Biochemist: The target is a DUF1488 domain-containing protein from Janthinobacterium.

Target sequence: MPYEILRDSIALEQAGDAIRFHLSVFGVEKTCRITVTALRSLDQGQGGDLLVIFDTHRLRIGQRAFSYLSRDLLVSGVVLRALDF

Starting binder: DEEEFSEEEIPEELRFMRGFVRYRIEEIREADPEEAAELGRQIYRLTRTYERLEKQAPDEDLQELAAEVDELLAELMRVYERRQQ

Folding the sequences together gives this model.
């Protein structure tokens, strides 16, 4: 795969509204975020721990972040929302 | 980053574009023909992004990296055009 989520970069943001992570792509780190709403949608609303949900869907989250970057290289920050899944 | 790149972002974005264009060259050689029109639009966007980065590259080292990206974009266009035959 041309990308990898850096596991040490995964953190719930202070506002509690997103998880921030870094995607390593072609030797370059890109900062990404996935909203709580998107995580809840991936978990189908079951109410699990957000970091557990992230880890469960880590491969899908990474793929969508890469696809987002592939469509718009100028995005100064990838924010994955529920509509991106 | 909407239209402008900060001085710190330019080297990172050029390195990212170099890796991404190399990846696309290899992907197009094995790609499904149905993605050809999408690839043409992507090449146009990549070229626009490159032009903005190249104009903002402040020094000789970055201009050398930009020249490498330009050559890769030219190669991507040639591979794309061969697939359209």
């Amino acid at each position: 795969m041309p990308y990898e989520i850096l596991r040490d970069s995964i953190a719930l943001e202070q506002a509690g509204d997103a998880i921030r992570f870094h995607l390593s792509v072609f030797g370059v780190e890109k900062t990404c975020r996935i909203t709580v709403t998107a995580l809840r949608s991936l978990d189908q609303g079951q109410g699990g721990d957000l970091l557990v949900i992230f880890d469960t869907h880590r491969l899908r989250i990474g793929q969508r972040a890469f696809s987002y970057l592939s469509r718009d290289l100028l995005v100064s920050g990838v924010v994955l929302r529920a509509l991106d899944f | 980053d909407e239209e402008e790149f900060s001085e710190e972002e330019i080297p990172e974005e050029l390195r990212f574009m170099r890796g991404f264009v190399r990846y696309r060259i290899e992907e197009i050689r094995e790609a499904d023909p149905e993605e050809a029109a999408e690839l043409g639009r992507q090449i146009y966007r990549l070229t626009r992004t490159y032009e903005r980065l190249e104009k903002q590259a402040p020094d000789e080292d970055l201009q050398e990296l930009a020249a490498e990206v330009d050559e890769l974009l030219a190669e991507l266009m040639r591979v794309y055009e061969r697939r359209q035959q």

Structural biologist: Every structure and binding outcome here is computed, and none is measured.

Biochemist: In helix 1, binder Arg15 grazes target Val28. What is the impact of p.Arg15Leu on binding strength?

Structural biologist: Predicted strength is essentially unaffected, so the parent stays. Leucine also just brushes Val28, probably too lightly for its hydrophobicity to matter.

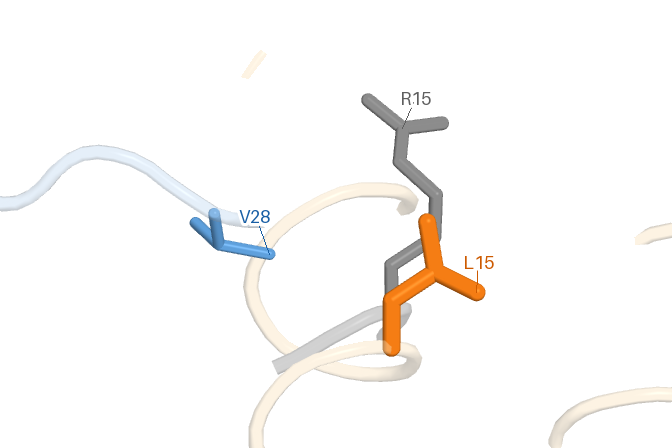
The p.Arg15Leu site beside target Val28, with the old side chain gray, the new one orange and target residues blue. Throughout, dashed lines are the polar contacts of just the one model drawn; a bond that most other predictions lack is treated as absent in the text.

Biochemist: Binder Phe5 and Arg52 rest on target Leu74, Gly19 skims Phe26, and Phe20 lies against Phe26, Phe66, Ser70 and Leu73. Do p.Phe5Arg, p.Gly19Met, p.Phe20Ile and p.Arg52Met make the binder less effective?

Structural biologist: Yes, less effective in the prediction, with no reliable placement on the target. Removing two aromatic rings from hydrophobic contacts may hurt, but the four mutations cannot be separated.

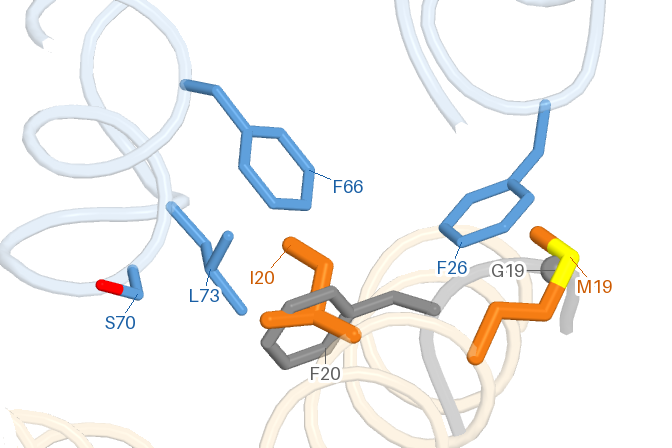
The p.Phe20Ile and p.Gly19Met sites with target Phe26, Phe66, Ser70 and Leu73.

Biochemist: Binder Glu13 forms a salt bridge with target Lys30, Thr49 contacts target Leu74, and Glu3 and Glu71 have no lasting partners. Is binding preserved, improved or reduced after p.Glu3Pro, p.Glu13Asn, p.Thr49Ala and p.Glu71Arg?

Structural biologist: Improved, as modelled, and this becomes the parent. Asn13 hydrogen-bonds to Lys30 and joins Ala49 and binder Leu53 against Leu74, while Pro3 and Arg71 make no steady contact. Binder Phe20 gains target Leu69, though binder Arg45 loses its hydrogen bond to target Arg71's backbone. Smaller side chains may let the surfaces settle closer.

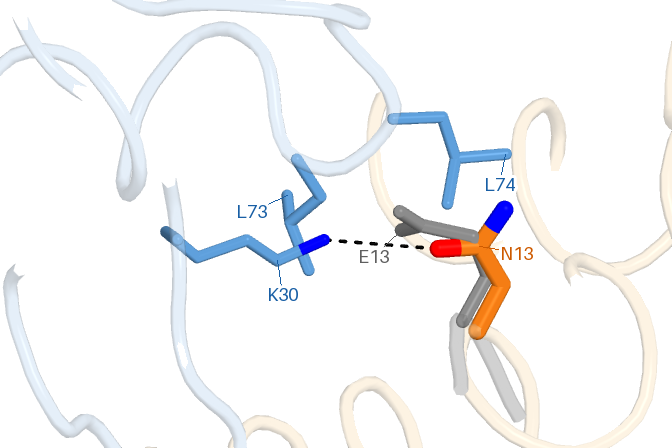
The p.Glu13Asn site with target Lys30, Leu73 and Leu74.

Biochemist: Binder Arg45, in helix 2, leans on target Arg71, while the binder's own Leu73, in helix 3, has no steady partner. What is the expected effect of p.Arg45Phe with p.Leu73Val?

Structural biologist: They are expected to enhance binding, and both carry forward. Phe45 lies against Arg71, plausibly keeping the packing without pairing two positive charges, though Val73 could contribute from outside the interface. Binder Met17 gains target Leu73, and Asn13 loses its hydrogen bond.

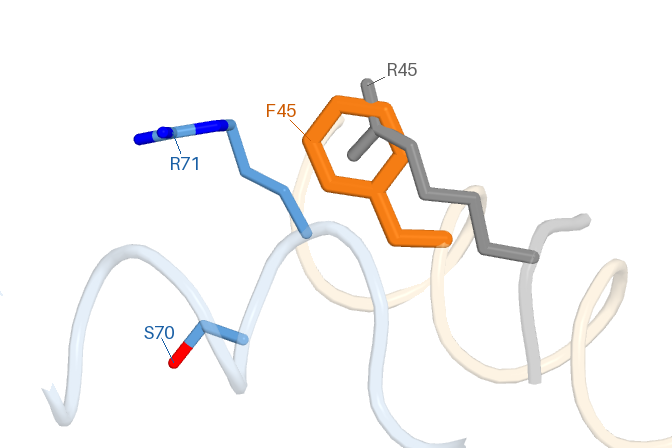
The p.Arg45Phe site with target Ser70 and Arg71.

Biochemist: Binder Phe16 nestles among target Val25, Phe26, Val28, Lys30, Leu69 and Leu73, with Gly19 skimming Phe26. Tell me whether p.Phe16Tyr with p.Gly19Ile affects binding.

Structural biologist: It seems to: predicted binding weakens sharply, and no dependable pose emerges. The hydroxyl may suit this greasy pocket poorly, or isoleucine may crowd Phe26.

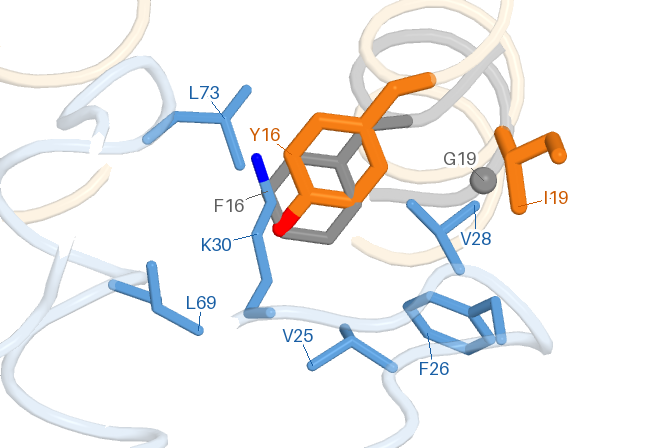
The p.Phe16Tyr and p.Gly19Ile sites with target Val25, Phe26, Val28, Lys30, Leu69 and Leu73.

Biochemist: Binder Met17 touches target Leu73, Phe20 fills its patch around Phe66, Tyr23 covers Pro2, Phe26 and Phe66, and Arg52 salt-bridges Asp72 while touching Leu74. Briefly: p.Met17Glu, p.Phe20Ile, p.Tyr23Phe, p.Arg52Lys and binding?

Structural biologist: They impair it severely in the model, leaving the pose uncertain. A charge beside Leu73 and the missing ring at binder position 20 are both suspects.

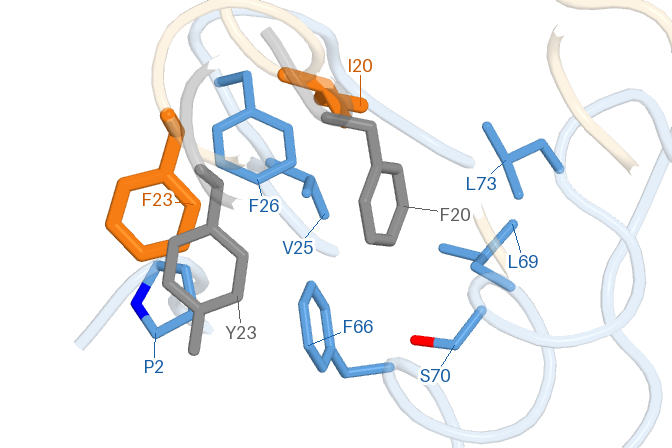
The p.Phe20Ile and p.Tyr23Phe sites, laid onto the parent's pose, with target Pro2, Val25, Phe26, Phe66, Leu69, Ser70 and Leu73.

Biochemist: Binder Tyr44, in helix 2, has no persistent target contact. Identify the impact of p.Tyr44Gln.

Structural biologist: Computed binding strength falls steeply, and the binder has no convincing placement. Contacts do not explain this; perhaps the ring supports the binder's own fold.

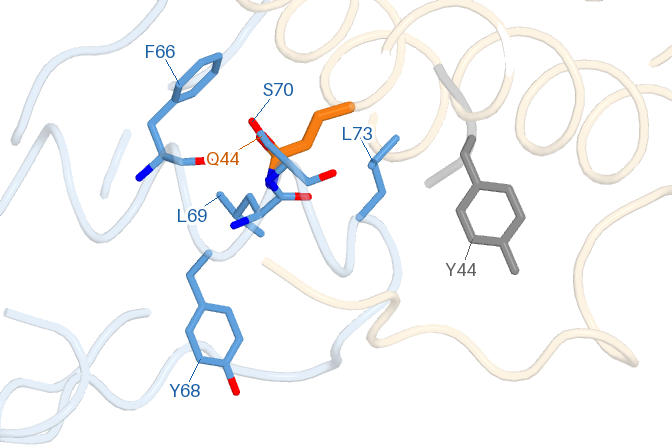
The p.Tyr44Gln site, laid onto the parent's pose, with target Phe66, Tyr68, Leu69, Ser70 and Leu73.

Biochemist: Binder Phe45 meets target Arg71, and Leu46 meets target Leu73. Do p.Phe45Ile and p.Leu46Met render the binder less effective?

Structural biologist: Yes, far less effective by prediction. Yet both keep their partners, and Ile45 also reaches Leu73, so the contacts offer little explanation. A flat ring may suit Arg71 better than a branched chain.

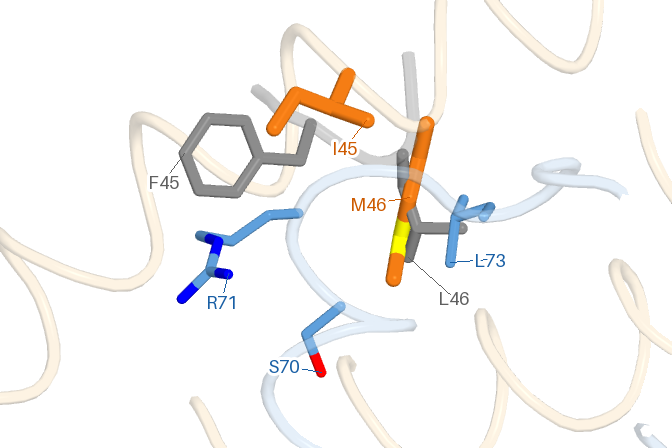
The p.Phe45Ile and p.Leu46Met sites with target Ser70, Arg71 and Leu73.

Biochemist: Binder Phe16 occupies the pocket around target Val25, Phe26 and Leu73. Does p.Phe16Asp preserve, improve or reduce binding?

Structural biologist: It greatly reduces predicted binding, and the pose becomes unreliable. This lone mutation shows that the position matters. A short, charged side chain presumably leaves the pocket unfilled and is costly to bury, even near target Lys30.

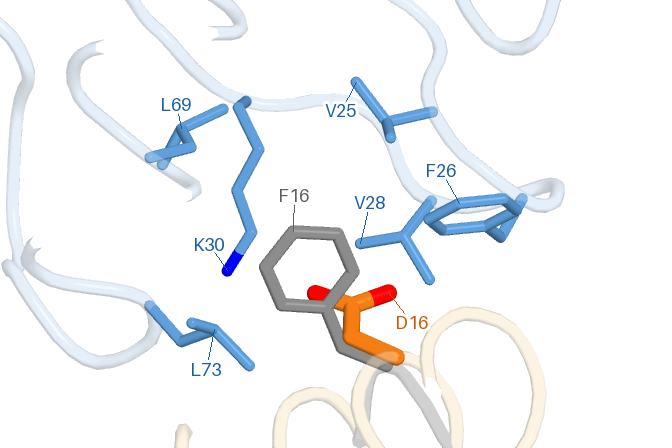
The p.Phe16Asp site, laid onto the parent's pose, with target Val25, Phe26, Val28, Lys30, Leu69 and Leu73.

Biochemist: Binder Asn13 touches target Leu74, while Phe16, Phe20 and Tyr23 surround target Phe26. What should I expect from p.Asn13Ser, p.Phe16Leu, p.Phe20Ser and p.Tyr23Lys?

Structural biologist: They are expected to diminish binding greatly, with no trustworthy pose. Losing three rings at once probably strips helix 1 of its hydrophobic face.

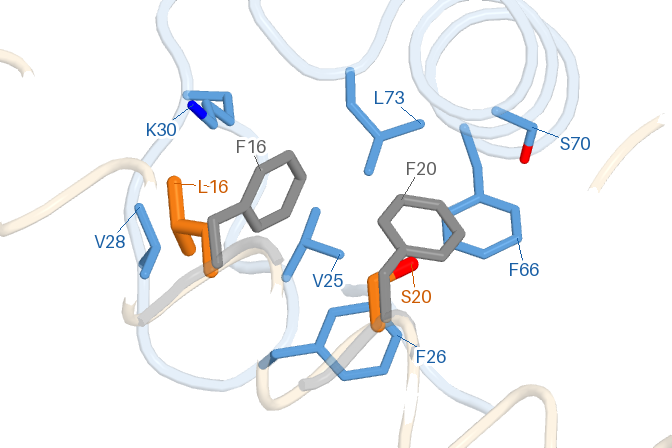
The p.Phe16Leu and p.Phe20Ser sites, laid onto the parent's pose, with target Val25, Phe26, Val28, Lys30, Phe66, Ser70 and Leu73.

Biochemist: Binder Gln42, in helix 2, now only brushes target Ser70. Tell me whether p.Gln42His affects binding.

Structural biologist: It seems to: modelled binding improves, making this the parent. His42 has no steady target contact, but binder Ala49 gains target Leu73. The benefit may be indirect, through how helix 2 sits.

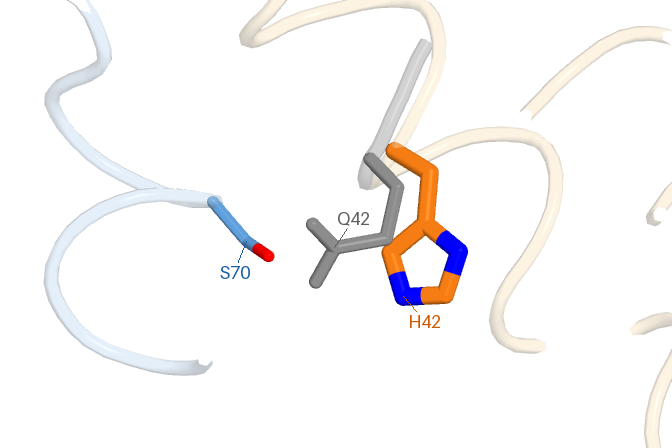
The p.Gln42His site beside target Ser70.

Biochemist: Binder Ile10, in helix 1, has no regular partner, and Leu46 rests on target Leu73. Briefly: p.Ile10Val, p.Leu46Ile and binding?

Structural biologist: They improve it in the prediction, and both are kept. Val10 still has no partner and Ile46 only grazes Leu73, so the contacts leave the gain unexplained.

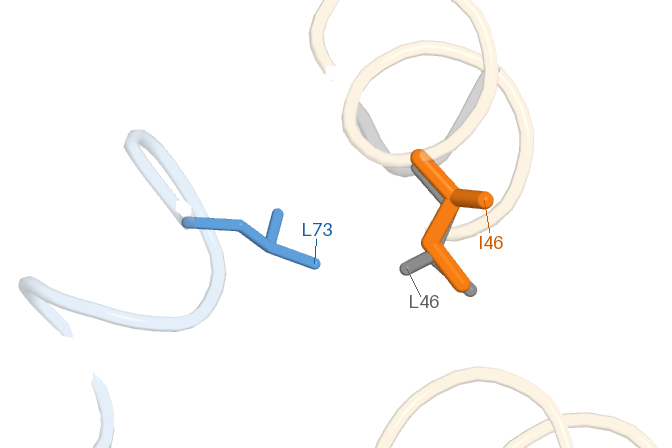
The p.Leu46Ile site beside target Leu73.

Biochemist: Binder Phe16 fills its pocket, Met17 touches target Leu73, Gly19 skims Phe26, and Phe45 meets Arg71. What is the impact of p.Phe16Thr, p.Met17Ile, p.Gly19Lys and p.Phe45Trp?

Structural biologist: Predicted strength drops heavily, with no credible pose. Threonine is probably too small for the pocket, although any of the others could contribute.

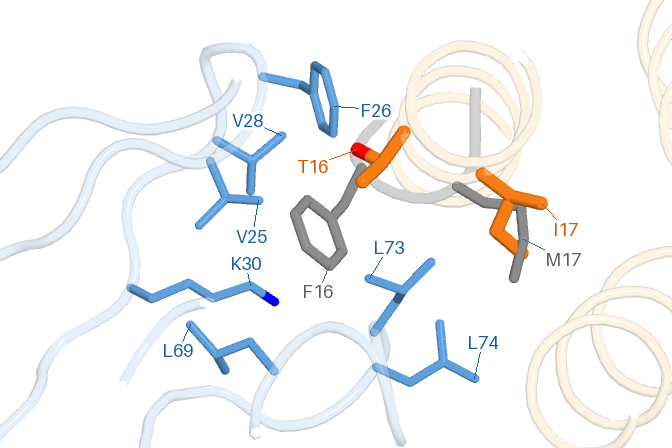
The p.Phe16Thr and p.Met17Ile sites with target Val25, Phe26, Val28, Lys30, Leu69, Leu73 and Leu74.

Biochemist: Binder Glu12 lies against target Val28, while Glu9, Gly19 and Arg24 graze target Ser76, Phe26 and Ser70, respectively. Do p.Glu9Lys, p.Glu12Ser, p.Gly19Leu and p.Arg24Thr make it less effective?

Structural biologist: Yes, much less effective as computed, and the placement is uncertain. Every replacement of Gly19 so far accompanies a lost pose, suggesting little room beside Phe26, but none comes alone.

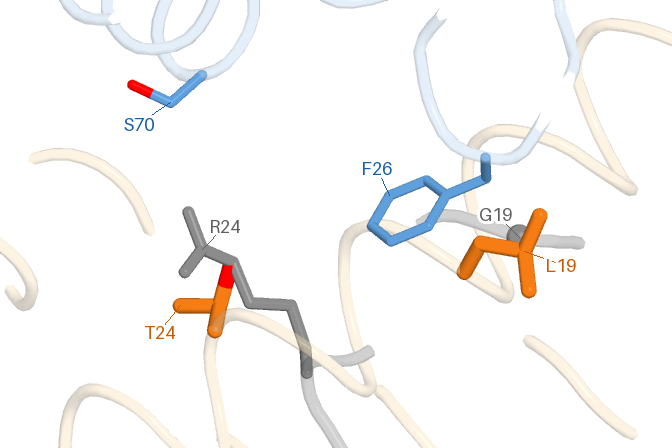
The p.Gly19Leu and p.Arg24Thr sites with target Phe26 and Ser70.

Biochemist: Binder Arg52 pairs with target Asp72 and touches Leu74, while Asp59, in a loop, has no steady partner. Is binding preserved, improved or reduced after p.Arg52Ile and p.Asp59Thr?

Structural biologist: Markedly reduced, in the model. Ile52 keeps Leu74 but cannot form the salt bridge, a likely cause, though Thr59, still without target contact, might matter too. Binder Ala49 loses target Leu73, and a new hydrogen bond from binder Arg24 to target Ser70 does not compensate.

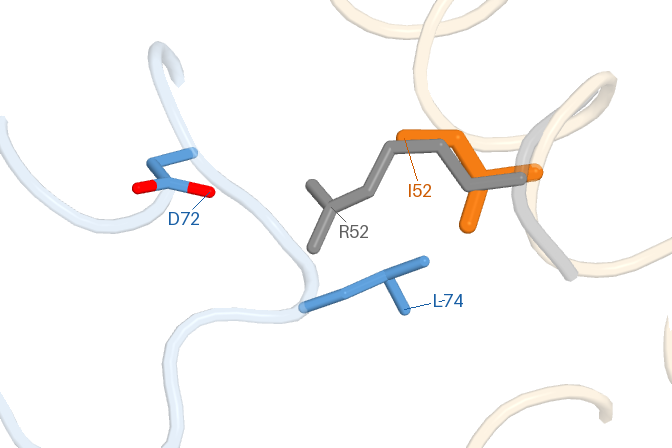
The p.Arg52Ile site with target Asp72 and Leu74.

Biochemist: Binder Arg15 still brushes target Val28. What is the expected effect of p.Arg15Leu in this parent?

Structural biologist: It is expected to have no appreciable effect, so the parent stands. Leucine again makes only glancing contact, which fits a position at the interface's rim.

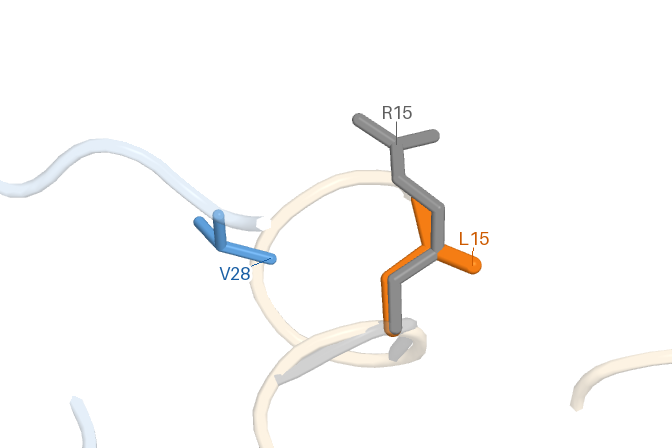
The p.Arg15Leu site beside target Val28.

Biochemist: Which design is best overall, and what does this target want?

Structural biologist: The current parent, which has a confident modelled interface and is predicted to bind far better than the start. It carries p.Glu3Pro, p.Ile10Val, p.Glu13Asn, p.Gln42His, p.Arg45Phe, p.Leu46Ile, p.Thr49Ala, p.Glu71Arg and p.Leu73Val.

Final binder: DEPEFSEEEVPENLRFMRGFVRYRIEEIREADPEEAAELGRHIYFITRAYERLEKQAPDEDLQELAAEVDRLVAELMRVYERRQQ

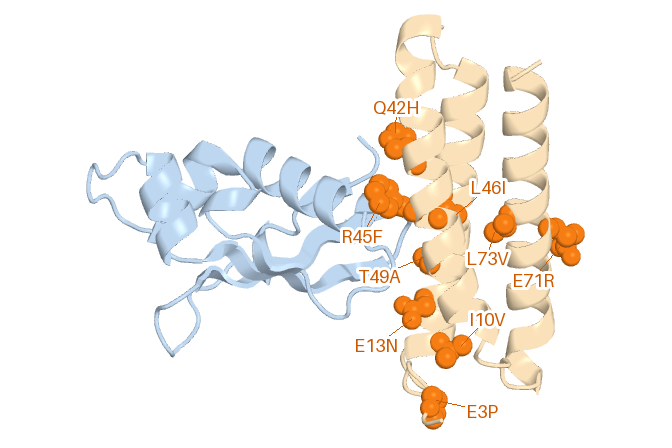
The whole final complex, with the target pale blue, the binder pale orange and side chains that differ from the start as orange spheres.

Structural biologist: The predictions favor an aromatic face on helix 1, with binder Phe16, Phe20 and Tyr23 covering the hydrophobic surface around target Phe26, Phe66 and Leu69. Binder Met17 and the small Ala49 meet target Leu73, while Phe5, Asn13 and Ala49 flank target Leu74. On helix 2, they favor a ring at position 45 against target Arg71, histidine at 42, and arginine at 52 to pair with target Asp72. Binder position 15 accepts arginine or leucine.

They argue against putting aspartate in place of binder Phe16 or glutamine in place of Tyr44, even though Tyr44 has no steady target contact. More tentatively, since those mutations come in groups, they disfavor shrinking the other interface rings, adding bulk at Gly19 or giving up the Arg52 salt bridge.